# Mutating a nanobody against a bacterial response regulator

The starting design is a nanobody modelled against a helical face and neighbouring loop of a response regulator from Alphaproteobacteria.

Target sequence: MKFYLVDDDSNFVDVMTVLLEAAGHTVFADIAALPAISRIITKRPDCIITDMMMSEMNGLELCAELRTRDELKRAVIIMVSAKIDAHWHGRAKEAGADGYIEKPLNVETFVADVEKIIAGASRDGSDTPAAPEPSLPGRR

Starting nanobody: QVQLVESGGGLVQAGGSLRLSCAASGFTDDILLSAWYRQAPGKEREWVAAIDENGGITKYADSVKGRFTISRDNAKNTVYLQMNSLKPEDTAVYYCYVFDDYSYWGQGTQVTVSA

Predicted starting complex, target first:
């Protein structure tokens, strides 16, 4: 599968890249969200993994922007963050993320967790063609 | 202070063998993941092999499967790459990667395989 990583912490980009490449995947990455948008649209990755807390454009804003693009309607979006409470998980889901992985990464389970999110994602499940984003309360 | 010391590179004839070592020191947490990467002149860096904390899971790039073996010695905090049946296309700078909650890269060791 083709992955696109966006995280301004190069240590995290590095470990995720190693784990995904060792699992047989192709990996592209950017350390900044704004330059990443056009490259993500061009590369058409199967999965985008973004850090939530980035200074220029945060991962919630990036996820919402990517969800407006028809080219990426089938792409899986996964948030990664040190924020562990239900509020932040809810914010990620409202922005259009398919899953959430908490930092620090568990190197033994990271690839399996990513693959589980991808397998469980509904990519034809956009419910808000013209509205802002779907309400997370009461879905599923 | 965290340090990675790579050794074992050098010049070898095609069909020969080298063993690379990456000695890790100054780590406060267990090393959870180790890998070797390489970069040939004019090419992008590429992943070669990876090994987990316990040494039970090893992975290899297709280009090196059956020729290279990654291993680790937890008592010495050292990661090895045994390279057999070396080919001229294996010529590169080899980089050690180590992760313990933070990513560390070695400075690289040159491997040159002559025809």
């Amino acid at each position: 599968m083709k992955f696109y990583l966006v995280d301004d912490d190069s240590n995290f980009v590095d470990v995720m890249t190693v784990l995904l490449e060792a699992a047989g995947h192709t990996v592209f990455a950017d350390i900044a969200a704004l330059p990443a948008i056009s490259r993500i649209i061009t590369k058409r990755p199967d999965c985008i993994i973004t850090d939530m807390m980035m200074s220029e454009m945060n991962g919630l804003e990036l996820c919402a922007e990517l969800r407006t693009r028809d080219e990426l309607k089938r792409a899986v979006i996964i948030m990664v963050s040190a924020k562990i409470d239900a509020h932040w998980h809810g914010r990620a889901k409202e922005a259009g993320a398919d899953g959430y992985i908490e930092k620090p990464l568990n190197v033994e389970t990271f690839v399996a967790d990513v693959e589980k999110i991808i397998a469980g994602a509904s990519r034809d499940g956009s419910d808000t063609p013209a509205a802002p984003e779907p309400s997370l309360p009461g879905r599923r | 202070q965290v340090q990675l010391v790579e050794s074992g590179g050098g010049l070898v004839q095609a069909g020969g063998s080298l063993r690379l070592s990456c000695a890790a020191s100054g780590f406060t947490d267990d090393i959870l993941l180790s890998a070797w990467y390489r970069q040939a002149p004019g090419k992008e860096r590429e992943w070669v092999a990876a090994i987990d904390e316990n040494g039970g899971i090893t992975k290899y790039a297709d280009s090196v499967k059956g020729r290279f073996t990654i291993s680790r010695d937890n008592a010495k905090n050292t990661v090895y790459l045994q390279m057999n049946s070396l080919k001229p296309e294996d010529t590169a700078v080899y980089y050690c990667y180590v992760f313990d909650d933070y990513s560390y890269w070695g400075q690289g060791t040159q491997v040159t395989v002559s025809a």

Numbering is sequential along each chain. The nanobody's Leu32, Leu33, Tyr97 and Phe99 cover a nonpolar patch made by the target's Val15, Val18, Leu19 and Val107. Around it, nanobody Tyr37, Ser103 and Trp105 hydrogen-bond to target Glu21, Asn11 and Asp14 respectively, while nanobody Trp47 and Lys59 rest on target Ala22.

All structures and binding effects here are computed, not measured. Every mutation is in the nanobody, and each variant is made from and compared with the reference, the best design so far.

## L33A and Y97K

Does the nanobody bind the target better with L33A and Y97K?

Result: No, it is predicted to bind far worse. In the reference, Leu33 of CDR1 covers target Val18 and Leu19, and Tyr97 of CDR3 lies against target Asp14 and Val18. The variant has no reliable pose, plausibly because both mutations strip cover from Val18.

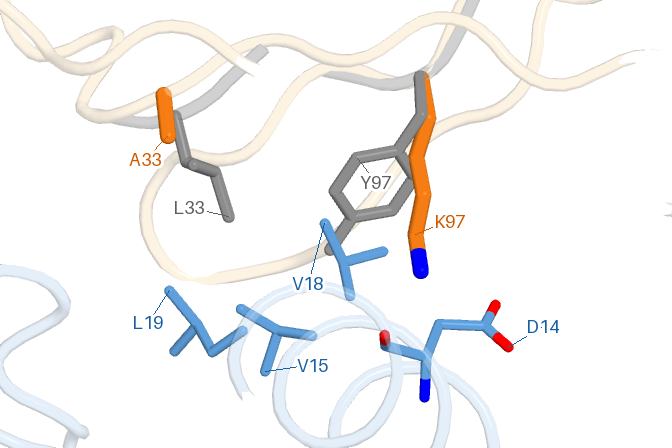
L33A and Y97K overlaid on the earlier pose near target Val18 and Leu19, with old side chains gray, new ones orange and target residues blue. The close-ups each come from a single predicted structure, whose polar contacts are dashed; the text goes by what most predictions agree on, which may be fewer bonds.

## F99E

F99E: keep or toss, binding-wise?

Result: Toss; predicted binding worsens greatly. Phe99 of CDR3 sits against target Val15 and Val107, and with glutamate no convincing complex emerges. Burying a charge between valines is probably too costly.

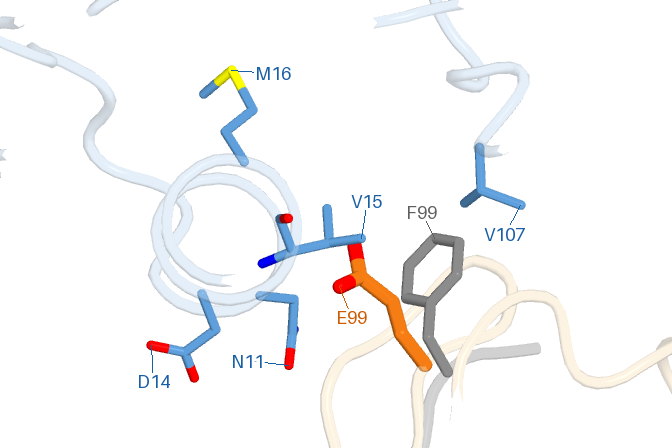
F99E overlaid on the earlier pose near target Val15 and Val107.

## A50V and Y97A

Do A50V and Y97A disrupt association with the target?

Result: Yes, modelled association is severely disrupted. Ala50 of CDR2 only grazes target Ala22, whereas alanine at 97 gives up the ring covering target Asp14 and Val18. That loss is a likely cause, but the pose is uncertain and valine may contribute.

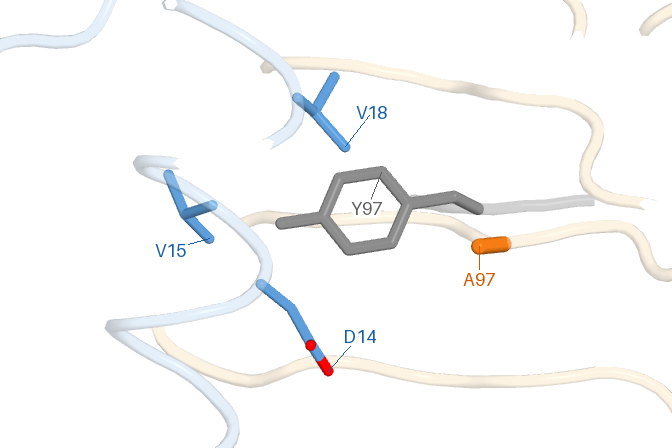
Y97A near target Asp14, Val15 and Val18.

## A50Y and S103Y

Do A50Y and S103Y leave binding intact?

Result: No, they greatly impair predicted binding. Ser103 of CDR3 nestles against target Asn11 and hydrogen-bonds to its backbone. Both mutations replace a small side chain with a large ring, so crowding could explain the lack of a dependable pose.

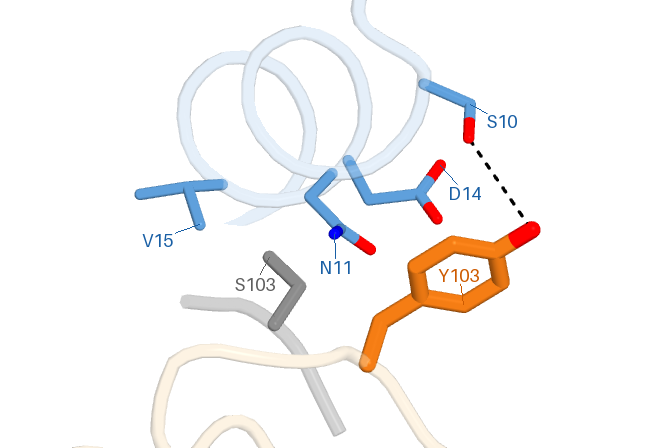
S103Y near target Asn11 and Asp14.

## K59R and Y102F

Is the target bound better with K59R and Y102F?

Result: No, the prediction is about the same. Arginine at 59 in CDR2 rests on target Ala22 as lysine does. Phenylalanine at 102 in CDR3 makes fuller contact with target Asn11 than tyrosine, without net benefit. The reference stands.

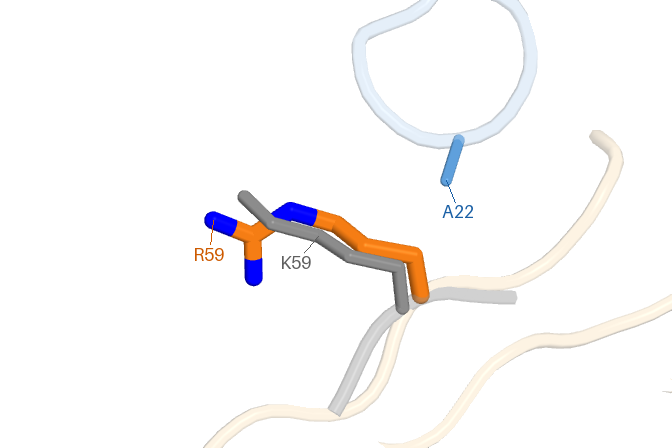
K59R beside target Ala22.

## F99Y and Y102N

F99Y with Y102N: keep or toss?

Result: Keep; predicted binding improves, and this becomes the reference. Tyr99 preserves the aromatic contact with target Val15 and Val107, while Asn102, like the tyrosine it replaces, only brushes target Asn11. These similar contacts do not explain the gain or show which mutation supplies it.

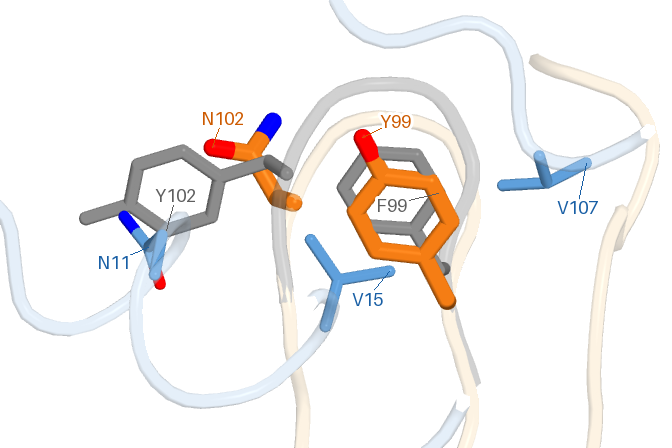
F99Y and Y102N near target Asn11, Val15 and Val107.

## Y97F and S103N

Do Y97F and S103N disrupt the nanobody's association with the target?

Result: Yes, heavily, according to the prediction, and no trustworthy pose remains. Phenylalanine keeps the ring that meets target Asp14 and Val18 but lacks the hydroxyl. In this reference, Ser103 touches target Asp14 and hydrogen-bonds with target Asn11 through both residues' backbones, an arrangement asparagine may be too large for.

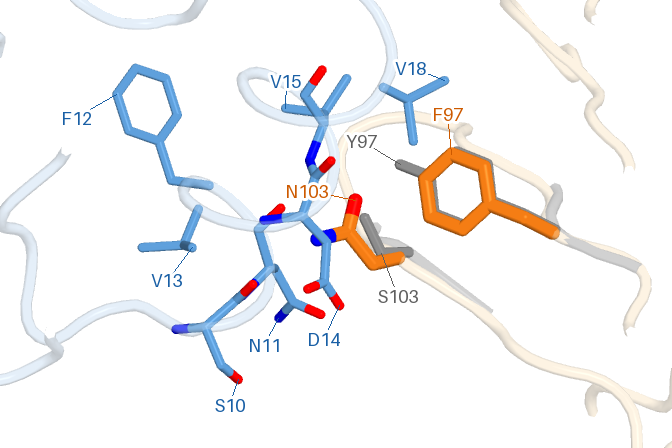
Y97F and S103N overlaid on the earlier pose near target Asn11, Asp14 and Val18.

## L33M and K59M

Does binding survive L33M and K59M?

Result: No, computed binding is badly impaired. Methionine is nonpolar but more flexible than leucine, and may fit target Val18 and Leu19 less snugly. At 59 it removes a positive charge beside target Ala22. Without a credible pose, either could be responsible.

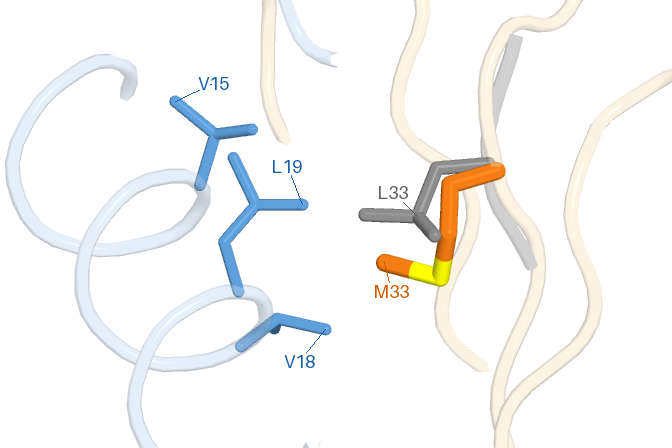
L33M overlaid on the earlier pose near target Val18 and Leu19.

## L33R and S103R

Does the nanobody bind better with L33R and S103R?

Result: No, it is expected to bind far worse, and it finds no clear placement. One long, charged side chain replaces the leucine on target Val18 and Leu19, and another replaces the serine tucked against target Asn11. Neither site seems suited to arginine.

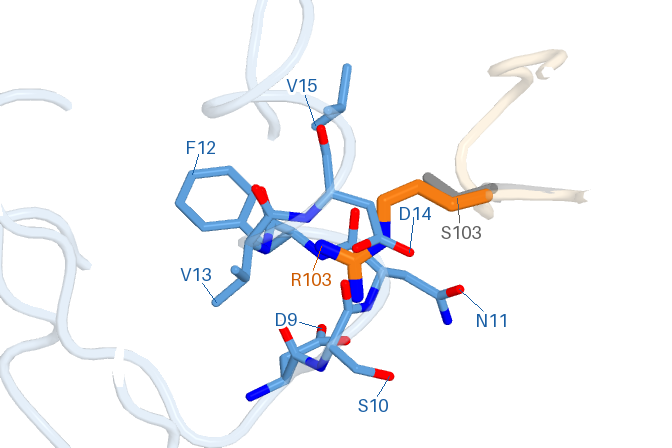
S103R overlaid on the earlier pose near target Asn11 and Asp14.

## L33I and S103D

L33I plus S103D: keep or toss, for binding?

Result: Toss; modelled binding falls sharply, leaving the pose unresolved. Isoleucine branches closer to the backbone than leucine, which could alter the fit on target Val18 and Leu19. Aspartate at 103 may be repelled by target Asp14, which the serine touches.

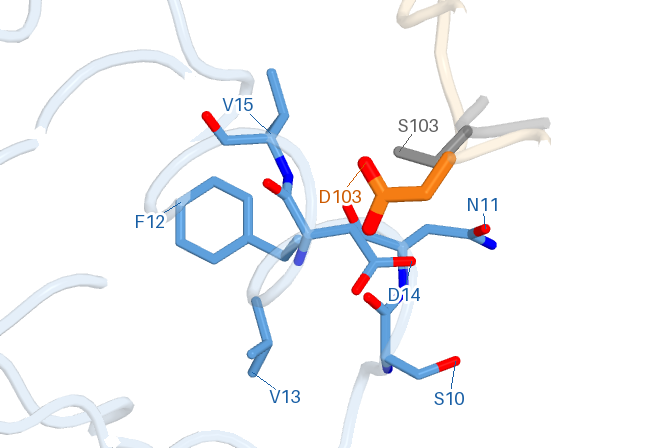
S103D overlaid on the earlier pose near target Asn11 and Asp14.

## L32W and K59Y

Is association disrupted by L32W and K59Y?

Result: Yes, the predicted disruption is severe. Leu32 of CDR1 contacts target Val107, and Lys59 contacts target Ala22. Bulky rings may not fit at these opposite edges of the site, though no firm pose is available to show it.

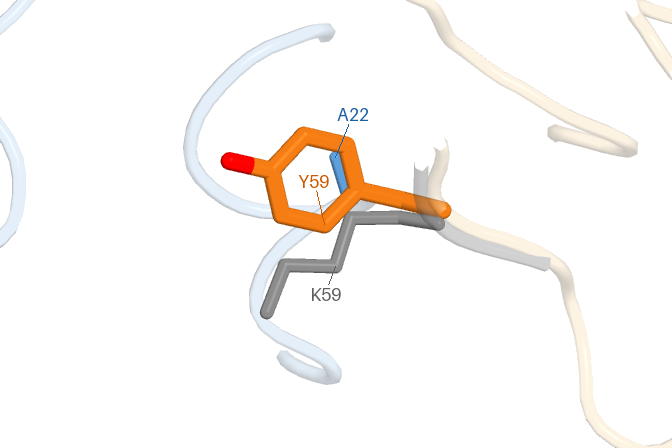
K59Y near target Ala22.

## Y97K

Does Y97K alone leave binding intact?

Result: No, it drastically impairs predicted binding, and the nanobody has no settled pose. This isolates position 97. Lysine could in principle pair with target Asp14, but that apparently cannot replace a flat ring spanning Asp14 and Val18.

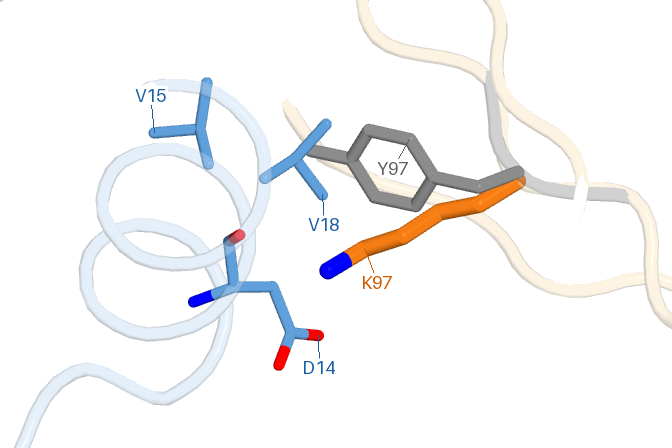
Y97K overlaid on the earlier pose near target Asp14, Val15 and Val18.

## D29L and D101G

Do D29L and D101G make the nanobody bind better?

Result: No, predicted binding is worse. Neither position 29 in CDR1 nor 101 in CDR3 touches the target consistently, before or after. The pose shifts, suggesting an indirect effect through the loops.

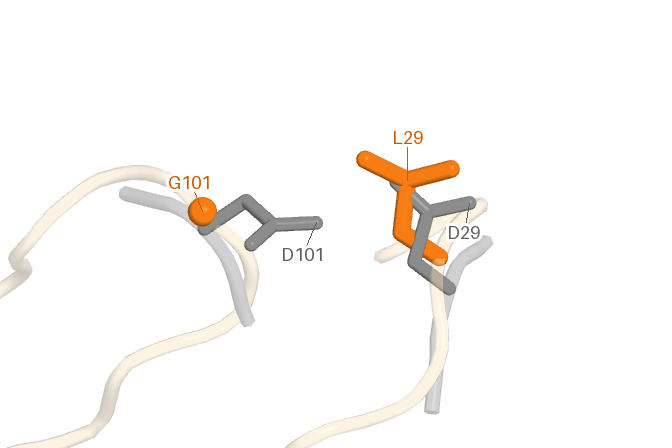
D29L and D101G, with no target residue close enough to draw.

## L32Y and L33F

L32Y and L33F: keep or toss?

Result: Toss; computed binding worsens greatly, with no reliable pose. The leucines meet target Val107, Val18 and Leu19. Aromatic rings also suit nonpolar surfaces, so the trouble is more likely size and shape than polarity.

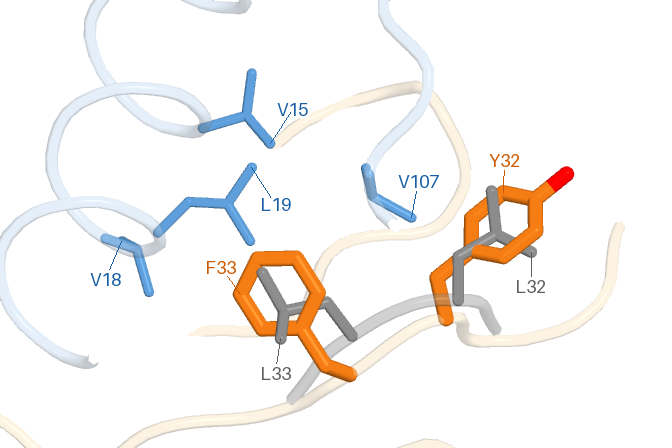
L32Y and L33F near target Val18, Leu19 and Val107.

## D101G

Does D101G alone disrupt association with the target?

Result: No, predicted association is promoted, making this the reference. The earlier loss with this mutation therefore points to its partner, D29L. Gly101, like the aspartate, makes no lasting contact, but neighbouring Asn102 now hydrogen-bonds to target Asn11. Glycine may let CDR3 settle better, or shedding a negative charge may help near this acidic surface.

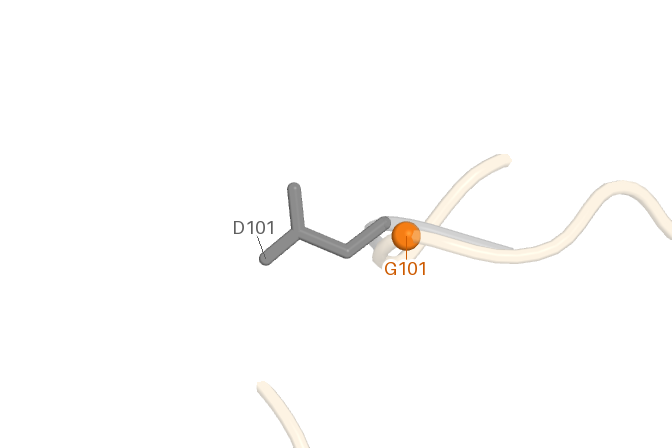
D101G, with no target residue near enough to show.

## N102D and S103T

Do N102D and S103T leave binding intact?

Result: No, expected binding is greatly impaired, and the pose becomes uncertain. Both original residues hydrogen-bond to target Asn11. Aspartate trades the amide's donor group for a charge, and threonine adds a methyl close to target Asn11 and Asp14. Either could upset these bonds.

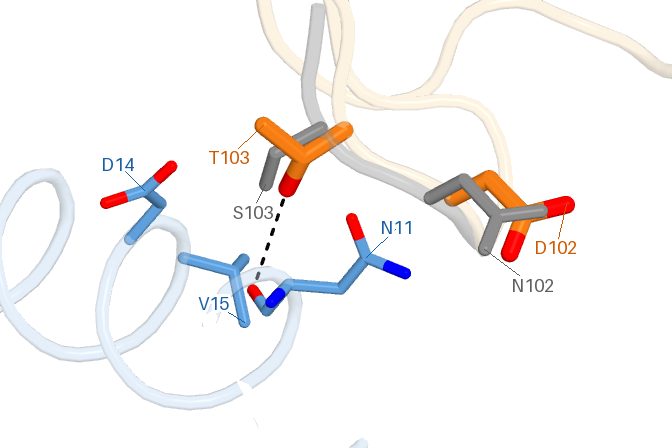
N102D and S103T near target Asn11 and Asp14.

## Y99L and N102S

Is binding better with Y99L and N102S?

Result: No, it is predicted to be far worse, without a convincing pose. Leucine offers target Val15 and Val107 less surface than tyrosine's ring, and serine may be too short for asparagine's bond to target Asn11. Their effects cannot be separated here.

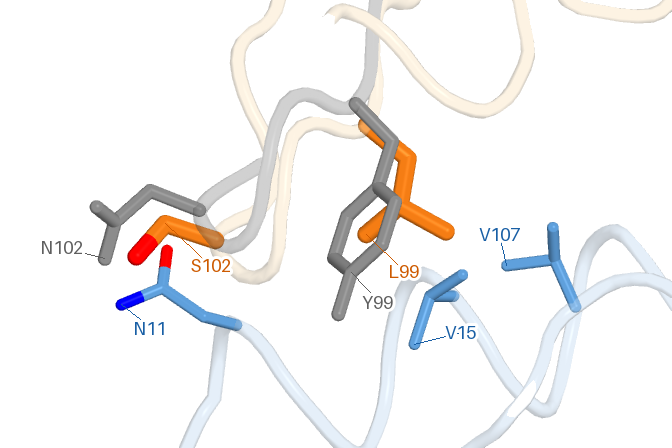
Y99L and N102S overlaid on the earlier pose near target Asn11, Val15 and Val107.

## D29N and D52N

D29N with D52N: keep or toss, binding-wise?

Result: Keep; modelled binding improves, and this becomes the reference. Position 29 still has no stable contact, while position 52 in CDR2 goes from none to lightly touching target Glu108. Both mutations remove a negative charge while preserving shape and polarity, which may ease repulsion from the acidic site.

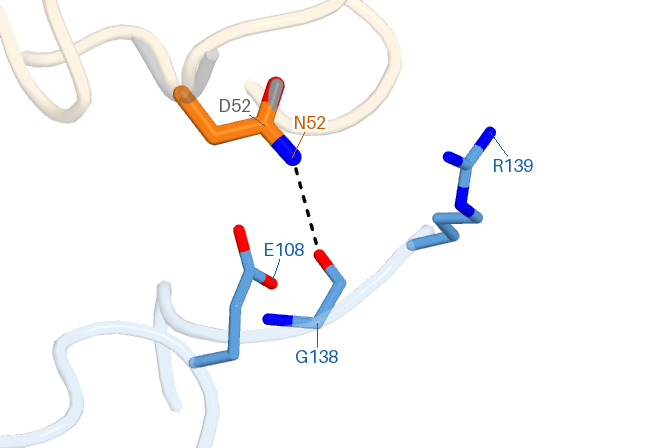
D52N near target Glu108, with the old nanobody overlaid on the new pose.

## What this target wants from a binder

The best design carries D29N, D52N, F99Y, D101G and Y102N. It is predicted to bind far better than the start, with a confidently modelled interface.

Final nanobody: QVQLVESGGGLVQAGGSLRLSCAASGFTNDILLSAWYRQAPGKEREWVAAINENGGITKYADSVKGRFTISRDNAKNTVYLQMNSLKPEDTAVYYCYVYDGNSYWGQGTQVTVSA

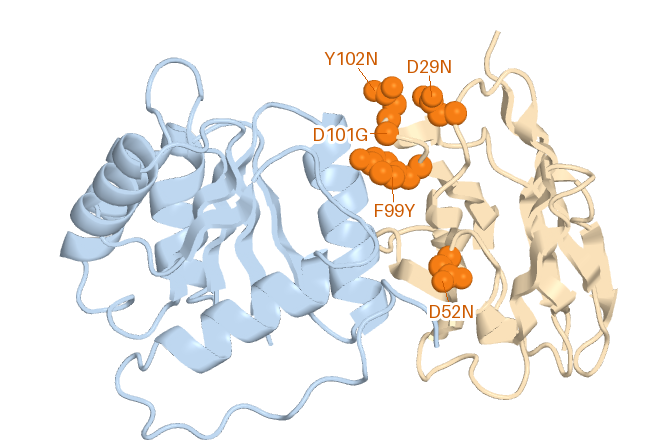
The final complex, with the target pale blue, the nanobody pale orange and side chains that differ from the start as orange spheres.

The predictions favor a closely fitted nonpolar centre: leucine at nanobody position 33 on target Val18 and Leu19, an aromatic ring at 99 on target Val15 and Val107, and tyrosine at 97 across target Asp14 and Val18. In the final model, Tyr97 also hydrogen-bonds to the backbone of target Val15.

At the rim, they favor small polar residues, Asn102 and Ser103, bonding to target Asn11. The untested framework residues Tyr37 and Trp105 bond to target Glu21 and Asp14, while Trp47 and a long basic residue at 59 cover target Ala22. Outside the main contacts, the predictions favor less negative charge, with glycine at 101 and the asparagine pair at 29 and 52.

They disfavor charge at 97 or 99, leucine at 29, and bulky rings at 32 and 50. Every variant replacing Leu33 or Ser103 also fares far worse in the predictions. The cautions at 32, 33, 50 and 103 are less certain, because those positions are only ever mutated alongside another.